# Stepwise replacements in a minibinder against a short-chain dehydrogenase

The target was a short-chain dehydrogenase.

Target sequence: MGRLAGKNILVTGGSSGIGLATAQEFDREGARVAICGLNEETLKAANETLGAGSLAVRTDVSNLPDLDTMFATIKQEFGHLDGVFVNAGHSEFMLFEDVTEQSFDKVVAVDFKGVYFTIQKALPLLRQGSSVIITSSVGARKGWPTTSTVSACKAAVSHLARILSAELLDRGIRVNTLSPGPTDTAMFSRFAGEEQGEAVKDILRTNNPSKRLAEPVEIAKLAVYLASDDSAYVVGADFLIDGGVTAISGVGA

Starting binder sequence: SILRVLKKVKTPKQFIKLVAFILKKGKKLSKEQIDYIVNVAQFFGTADDDDDDDDDFDYDEDDLDDD

A model of the two together, with the target as the first chain:
């Protein structure tokens, strides 16, 4: 018996990286999983790794009609949702003085507006005991250069989780955030090739407190806890899972 | 300079490709360059898994040879 047996859960941005790893862990724990993403080939491949009855819907989360279509499909096939992992996002990094309106609008449209309306449009399918988990980041807590658009959005959605918890707890709906640090996803090998992707990761490994990146499954297992009934008293919380990147320094000094 | 070129890229894809290229050329990175790379890349696990604007980033390779 899995920790999520009988639950229906949506993962946005579920076709790769943390989202895919989490969709797979939800499936392993007995959930029926829906995923969305932008790339149909990647989405199809991801869906083939999930159990019978899984759904994959191409969805641009910044496009409200796409969200309407996705939730209509989920309602038809699942009937309700017991969880939503709001993980889709878009990252662009540039110094504050170099931020263009185009970059600003793209990041905000996905990382704030998309999060906001994904939850709002999911709400009719949620019920007593449902869990909403929003992907935030270490950047919501600590300021780094080049992150003004992305990290401001992550801070905003971290606080949104507290606001929505206050509004929805009477309905038995919990909203929490999950703030990962650097994670070893397929992006390194996909963008740089196997050998050079490892070289890039080695820079990161040697220069963070834990001397490694997280495996996506480590993040996914925290999402399993937050989606499960084991976290029923966790309301409006932000879970930092970053290998010490924000909290500690001086390791090996 | 390598740092000047690093500051021009904006997406994780562009950044990973550029750092990989620099490392493949066997360049020795300064502490400043390493610190900048780490500061940006620590968000890659916090970045979405939204993929694939296929943006190649144009830069002058001579800027990588000069410091």

All structures and binding effects described here were predicted by computation, not measured.

## 1. T11S/D49Y

The T11S/D49Y variant was predicted to keep the affinity of the starting design, which remained the baseline. Binder loop position 11 only grazed the target with either side chain. In the binder's acidic tail, Tyr49 lay against target Met187, whereas Asp49 had merely brushed target Ser16. The added nonpolar contact brought no evident net benefit.

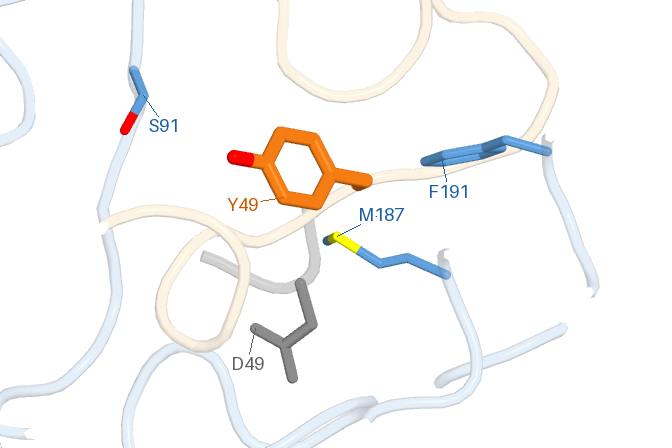
D49Y near target Ser91, Met187 and Phe191, with the old binder overlaid on the new pose (old side chain gray, new orange, target residues blue). These views use one predicted model apiece and draw its polar contacts as dashes; the text counts only contacts that most of the models share.

## 2. A20N/D48Y

With A20N/D48Y, predicted binding suffered, and the pair was dropped. Binder Tyr48 gained packing against target Gly13, Ala88 and Gly89, plus a backbone hydrogen bond to Gly89. In helix 2, binder Asn20 still met target Gln196, but neighboring Lys17 lost target Phe191, and Leu23 lost target Val200 and Ile203. These losses may have outweighed the gains.

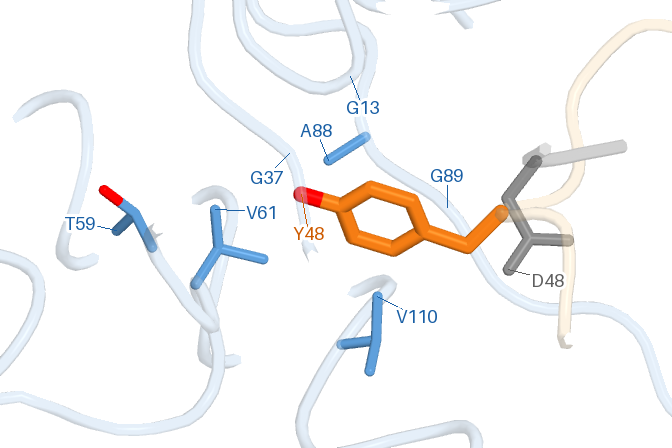
D48Y near target Gly13, Ala88 and Gly89, with the old binder overlaid on the new pose.

## 3. Q42S/D49I

Q42S/D49I held computed binding steady, so the baseline stood. In helix 3, the shorter binder Ser42 touched target Gly181 in place of Trp144 and Pro182. In the tail, Ile49 settled against target Ser16, Ala186, Met187 and Arg190. The replacements may have offset each other, or each may have mattered little.

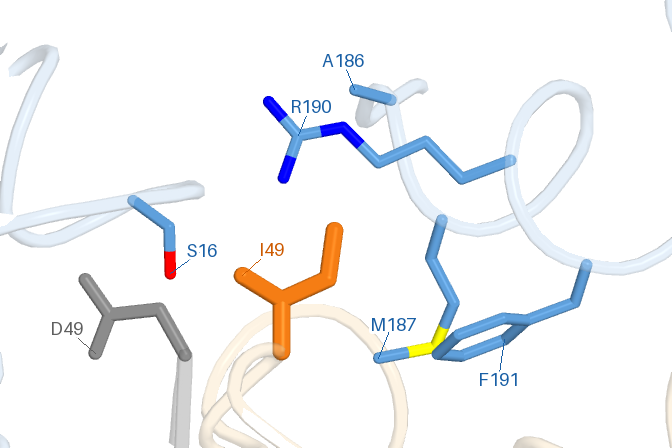
D49I near target Ser16, Ala186, Met187 and Arg190, with the old binder overlaid on the new pose.

## 4. V9M/K10Y

When V9M/K10Y was introduced, predicted affinity held, and the baseline was unchanged. Binder position 9 still only skimmed target Phe93. Binder Tyr10, like the lysine, rested on target Met94 and made a backbone hydrogen bond with Phe93. That bond needs no particular side chain, which probably explained the tolerance of this loop.

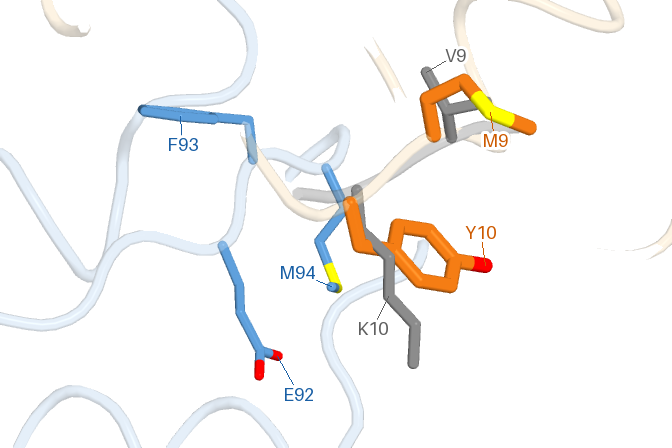
V9M/K10Y beside target Glu92, Phe93 and Met94.

## 5. N39F/V40L

The modeled complex suggested that N39F/V40L tightened binding, and the variant became the baseline. In helix 3, binder Asn39 had rested only on target Trp144, whereas Phe39 also reached Val138 and Lys142. An aromatic ring plausibly suited this patch of indole and aliphatic carbon better than a small amide. Binder Leu40 kept the valine's contact with target Phe93, and its contribution could not be separated.

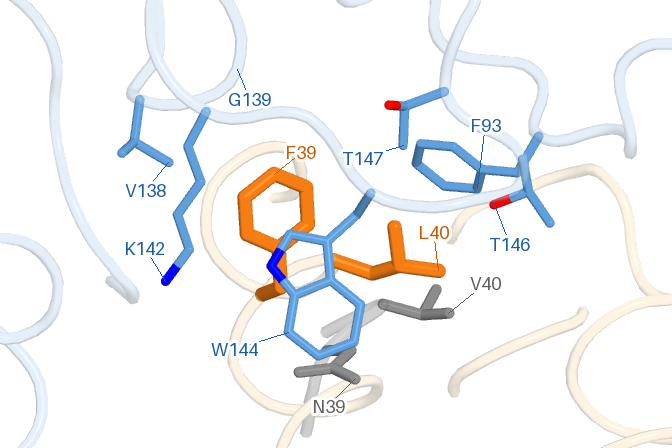
N39F/V40L among target Phe93, Val138, Lys142 and Trp144.

## 6. F39L/F44N

The F39L/F44N variant lost a great deal of predicted affinity and was discarded. In the baseline, binder Phe39 had covered target Val138, Lys142 and Trp144, while Phe44 lay against target Met187 and Phe188. The variant could not be placed reliably, so its contacts were unknown. Removing two aromatic rings from helix 3, one for a polar amide, probably undermined its hydrophobic face.

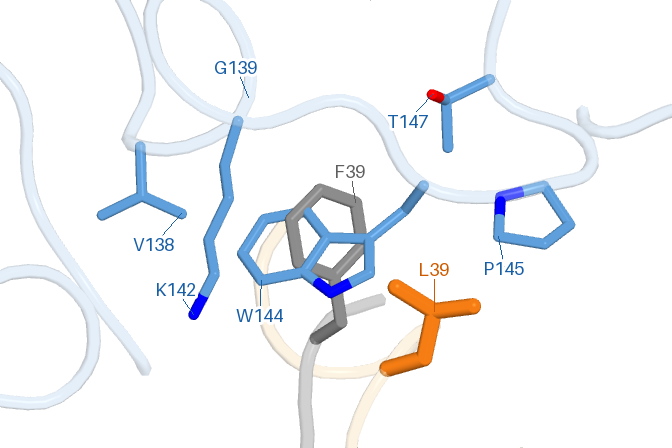
F39L shown with target Val138, Lys142 and Trp144.

## 7. L23R/D35I

With L23R/D35I, modeled binding suffered severely, and the baseline stood. Binder Leu23 in helix 2 had fitted against target Ala199, Val200 and Ile203, a nonpolar helical surface that Arg23 hardly engaged. Binder position 35 in helix 3 touched target Trp144 before and after. Placing a charge against the nonpolar patch was therefore the likelier cause.

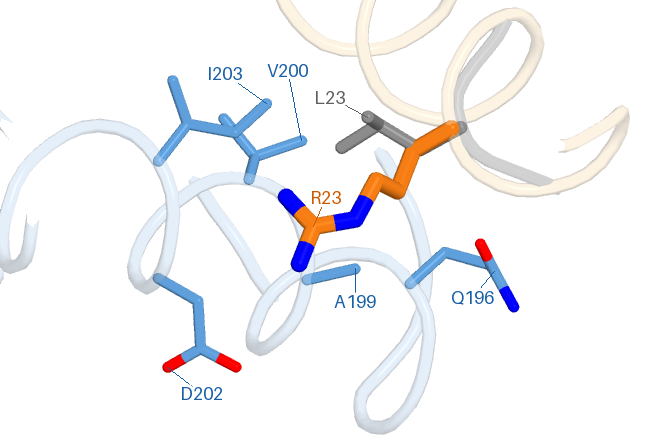
L23R facing target Ala199, Val200 and Ile203.

## 8. F43V/T46H

F43V/T46H weakened predicted binding relative to the baseline and was not kept. Binder Phe43 in helix 3 had spanned target Phe93, Ser137 and Val150, while the smaller Val43 met Phe93 and Thr147. Binder loop position 46 moved from target Thr135 to Ser137 and Val138. The overall pose also shifted, perhaps through loss of the phenyl ring, the bulk of the histidine, or both.

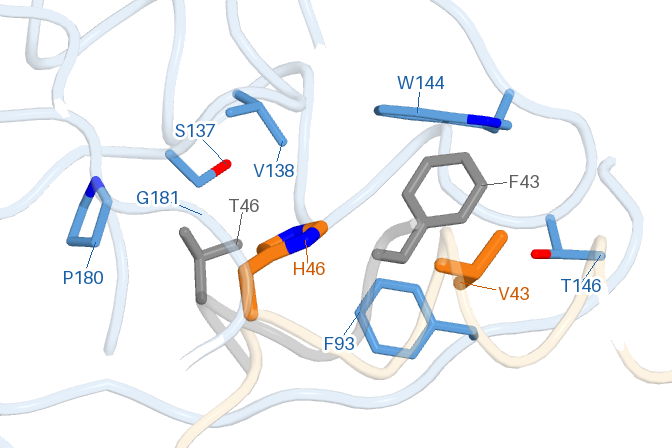
F43V/T46H near target Phe93, Ser137 and Val138, with the old binder overlaid on the new pose.

## 9. K10R/F39I

When K10R/F39I was introduced, computed affinity fell, and the pair was rejected. Binder Arg10 reproduced the lysine's contacts with target Phe93 and Met94. Binder Ile39 retained target Trp144 but no longer reached Val138 or Lys142. This suggested that position 39 needed the reach of a ring as well as hydrophobicity.

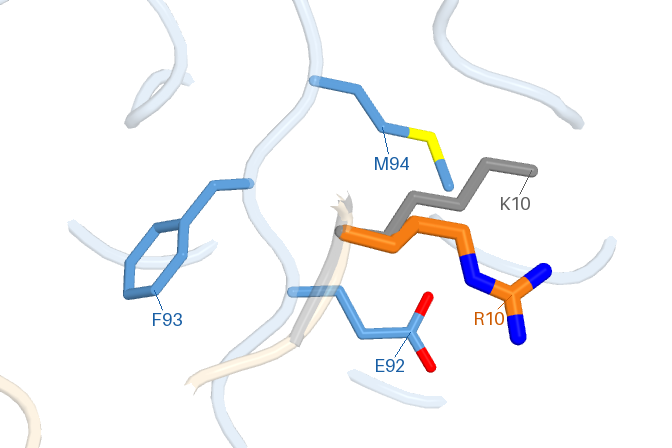
K10R beside target Glu92, Phe93 and Met94.

## 10. Q42F/F43D

The model indicated that Q42F/F43D greatly loosened binding, so the baseline was retained. Binder Phe42 spread across target Val138, Trp144, Pro182 and Val245, where the glutamine had met Gly181 and Pro182. Binder Asp43 hydrogen-bonded to target Ser137 but gave up the ring's packing against Phe93 and Val150. Burying a carboxylate there probably cost more than the new contacts repaid.

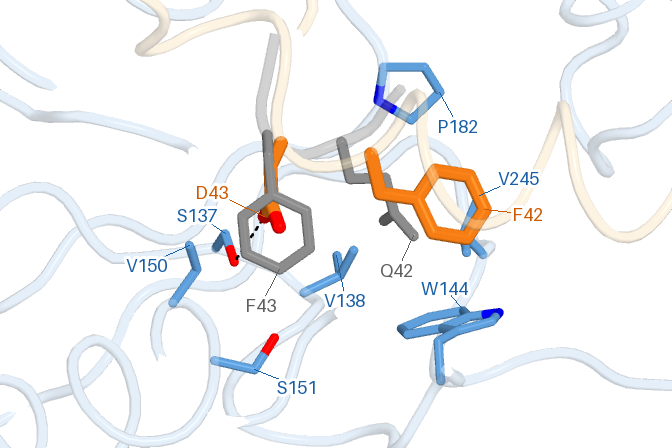
Q42F/F43D among target Ser137, Val138, Trp144, Val150 and Pro182.

## 11. K24A/D49Q

The K24A/D49Q variant kept about the same predicted affinity and was not adopted. Shortening binder Lys24 in helix 2 removed most of its contact with target Gln196. Binder position 49 traded a salt bridge with target Arg190 for contacts with target Leu38 and Val61. Neither original interaction appeared essential.

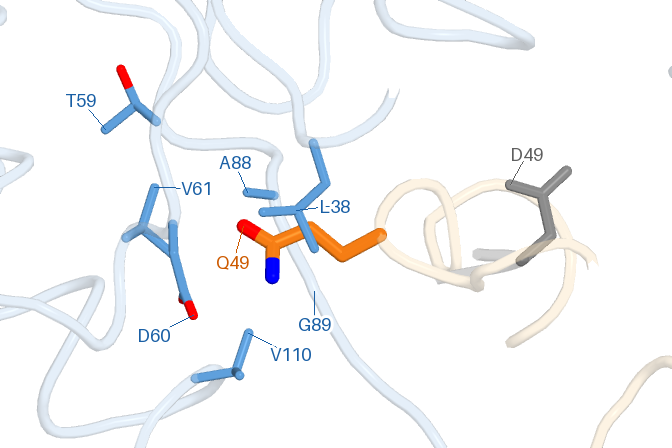
D49Q near target Leu38 and Val61, with the old binder overlaid on the new pose.

## 12. A41L/D52N

With A41L/D52N, computed binding worsened, and both replacements were dropped. Binder tail position 52 had no persistent target contact in either form. In helix 3, binder Ala41 had sat against target Pro182 and Leu204, whereas Leu41 met Val200 and Leu204. Binder Leu29 and Ile34 both lost target Ile203, so the larger side chain may have disturbed a close fit.

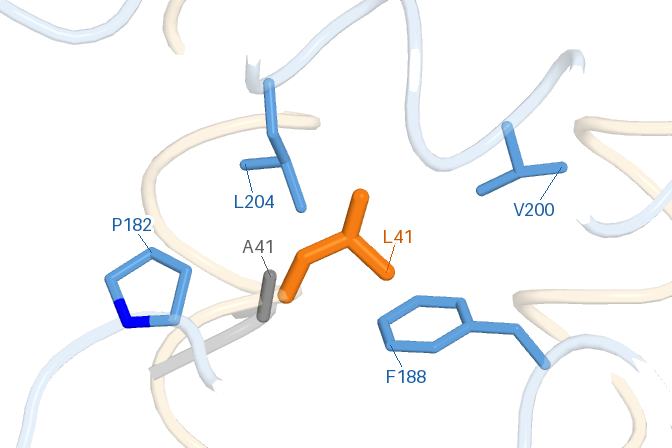
A41L among target Pro182, Phe188, Val200 and Leu204.

## 13. P12Y/F39I

Under P12Y/F39I, predicted binding deteriorated sharply, leaving the baseline in place. Binder Ile39 again lost target Val138 and Lys142, touching Trp144 and Pro145. Binder Tyr12 kept target Phe93 but exchanged Ser91 for Met187. The decline exceeded that of step 9, which also contained F39I, suggesting an added cost of replacing a proline that may have shaped the start of helix 2.

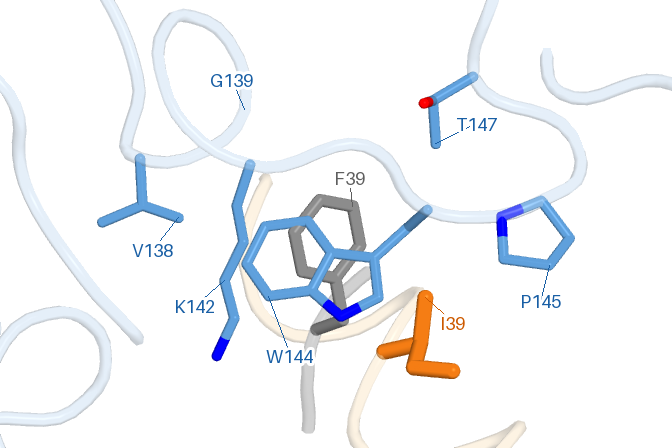
F39I near target Val138, Lys142, Trp144 and Pro145.

## 14. I16V/D49Y

When I16V/D49Y was introduced, modeled affinity stayed level, and the baseline stood. In helix 2, binder Val16 retained target Phe188 and Phe191 but lost Met187. Binder Tyr49 gave up the salt bridge to target Arg190 and lay against target Ser16, Met187 and Phe191, possibly compensating for the shorter valine.

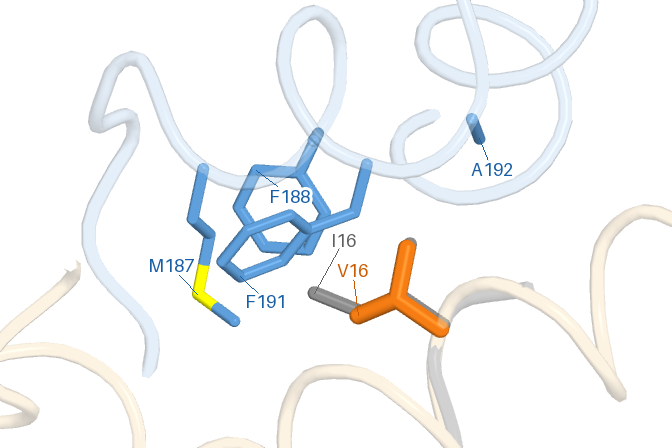
I16V facing target Met187, Phe188 and Phe191.

## 15. K7Y/Q42T

The modeled complex suggested that K7Y/Q42T strengthened binding, and both replacements were carried forward. In helix 1, binder Lys7 had touched only target Thr146, while Tyr7 also covered Leu95 and Pro145. Binder Thr42 preserved the glutamine's contacts with target Gly181 and Pro182 and added Val138. The broad ring and the compact, branched threonine could each have improved nonpolar packing, but neither was tested alone.

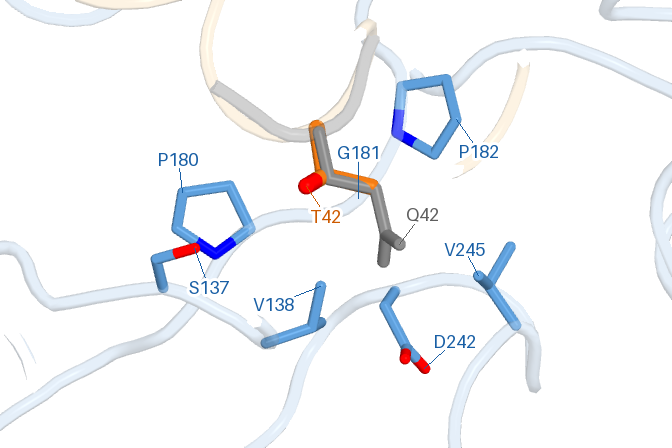
Q42T beside target Val138, Gly181 and Pro182.

## 16. V9A/Y36H

The V9A/Y36H variant gained predicted affinity and became the baseline. Binder position 9 remained at the fringe of target Phe93. In helix 3, binder Tyr36 had lain against target Trp144 and Thr146, hydrogen-bonding to the latter. His36 bonded to Trp144 instead and still touched Thr146. Elsewhere, binder Leu29 regained target Ile203 and Phe43 added target Thr147. The smaller polar ring may have seated the helix better, although Ala9 could also have contributed.

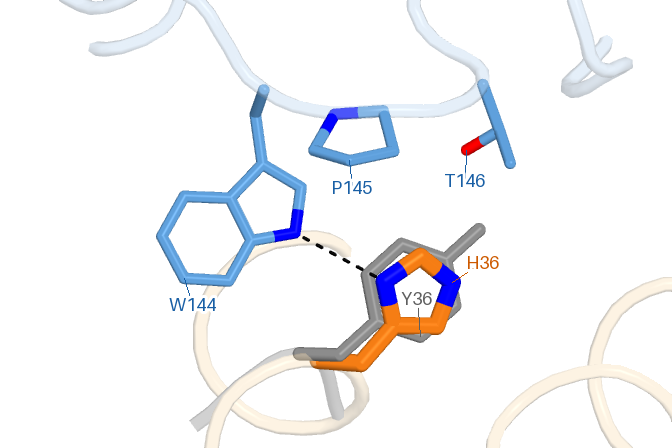
Y36H beside target Trp144, Pro145 and Thr146.

## 17. T46P/D48E

With T46P/D48E, computed binding was essentially unaffected, and the pair was not kept. Binder Pro46 rested on target Thr135 as the threonine had. Binder Glu48 only brushed target Gly89 and Arg190, much as the aspartate had brushed Gly89. These similar loop contacts were consistent with the neutral result.

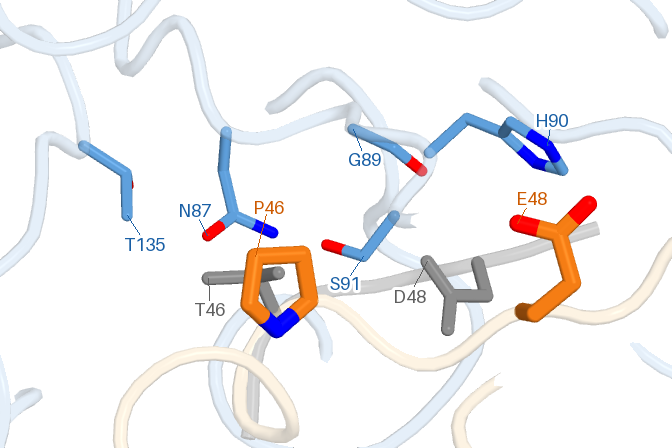
T46P/D48E near target Asn87, Gly89 and Thr135.

## 18. D49I/D50N

D49I/D50N left predicted binding level with the baseline, which was retained. Binder Asp49 had no stable partner in this baseline, whereas Ile49 met target Ser16 and Met187. Binder position 50 exchanged contact with target Asn39 for a hydrogen bond to target Arg190, and binder Thr46 lost target Thr135. Rearranging the tail again gave no net advantage.

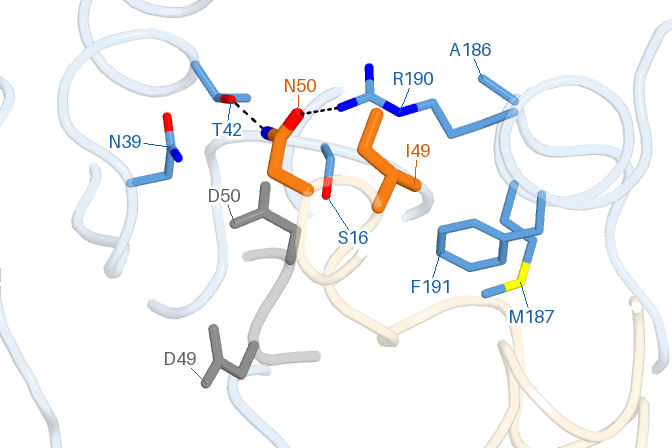
D49I/D50N near target Ser16, Asn39, Met187 and Arg190, with the old binder overlaid on the new pose.

## Final design and target preferences

The best design came from step 16 and carried K7Y/V9A/Y36H/N39F/V40L/Q42T. Its predicted binding was far better than that of the starting design, and its interface was modeled with confidence.

Final binder sequence: SILRVLYKAKTPKQFIKLVAFILKKGKKLSKEQIDHIVFLATFFGTADDDDDDDDDFDYDEDDLDDD

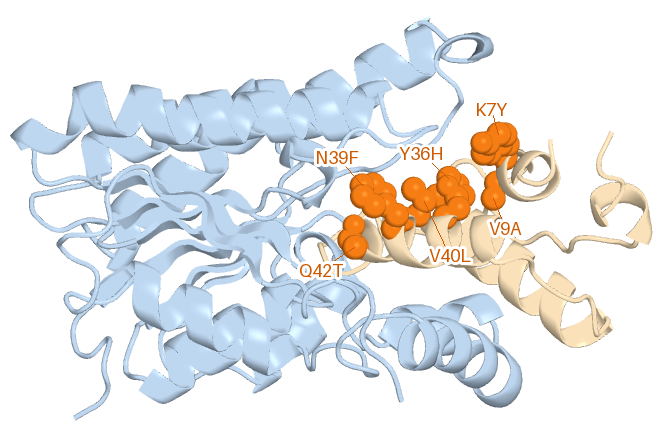
The final complex, with the target pale blue, the binder pale orange and side chains that differ from the start as orange spheres.

The predictions favored a largely hydrophobic face on binder helix 3, with aromatic rings at positions 39, 43 and 44. Phe39 covered target Val138, Gly139, Lys142 and Trp144, Phe43 reached target Phe93 and Val150, and Phe44 met target Phe93, Met187 and Phe188. Between them, compact Ala41 and Thr42 suited the surface around target Pro182. Binder Leu40 on target Phe93, a hydrogen-bonding His36 at target Trp144 and an aromatic Tyr7 near target Leu95 also accompanied gains. Because replacements came in pairs, these individual preferences remained inferences.

On binder helix 2, the models favored keeping Pro12, a nonpolar residue at position 16 against target Phe188 and Phe191, and Leu23 against target Ala199, Val200 and Ile203. Binder position 10 kept its backbone bond to target Phe93 with every side chain tried.

The predictions disfavored variants with a charge at binder position 23 or 43, smaller side chains in place of the helix 3 phenylalanines, or added bulk at position 12 or 41. No variant that altered the acidic tail improved predicted binding, even when it made new contacts.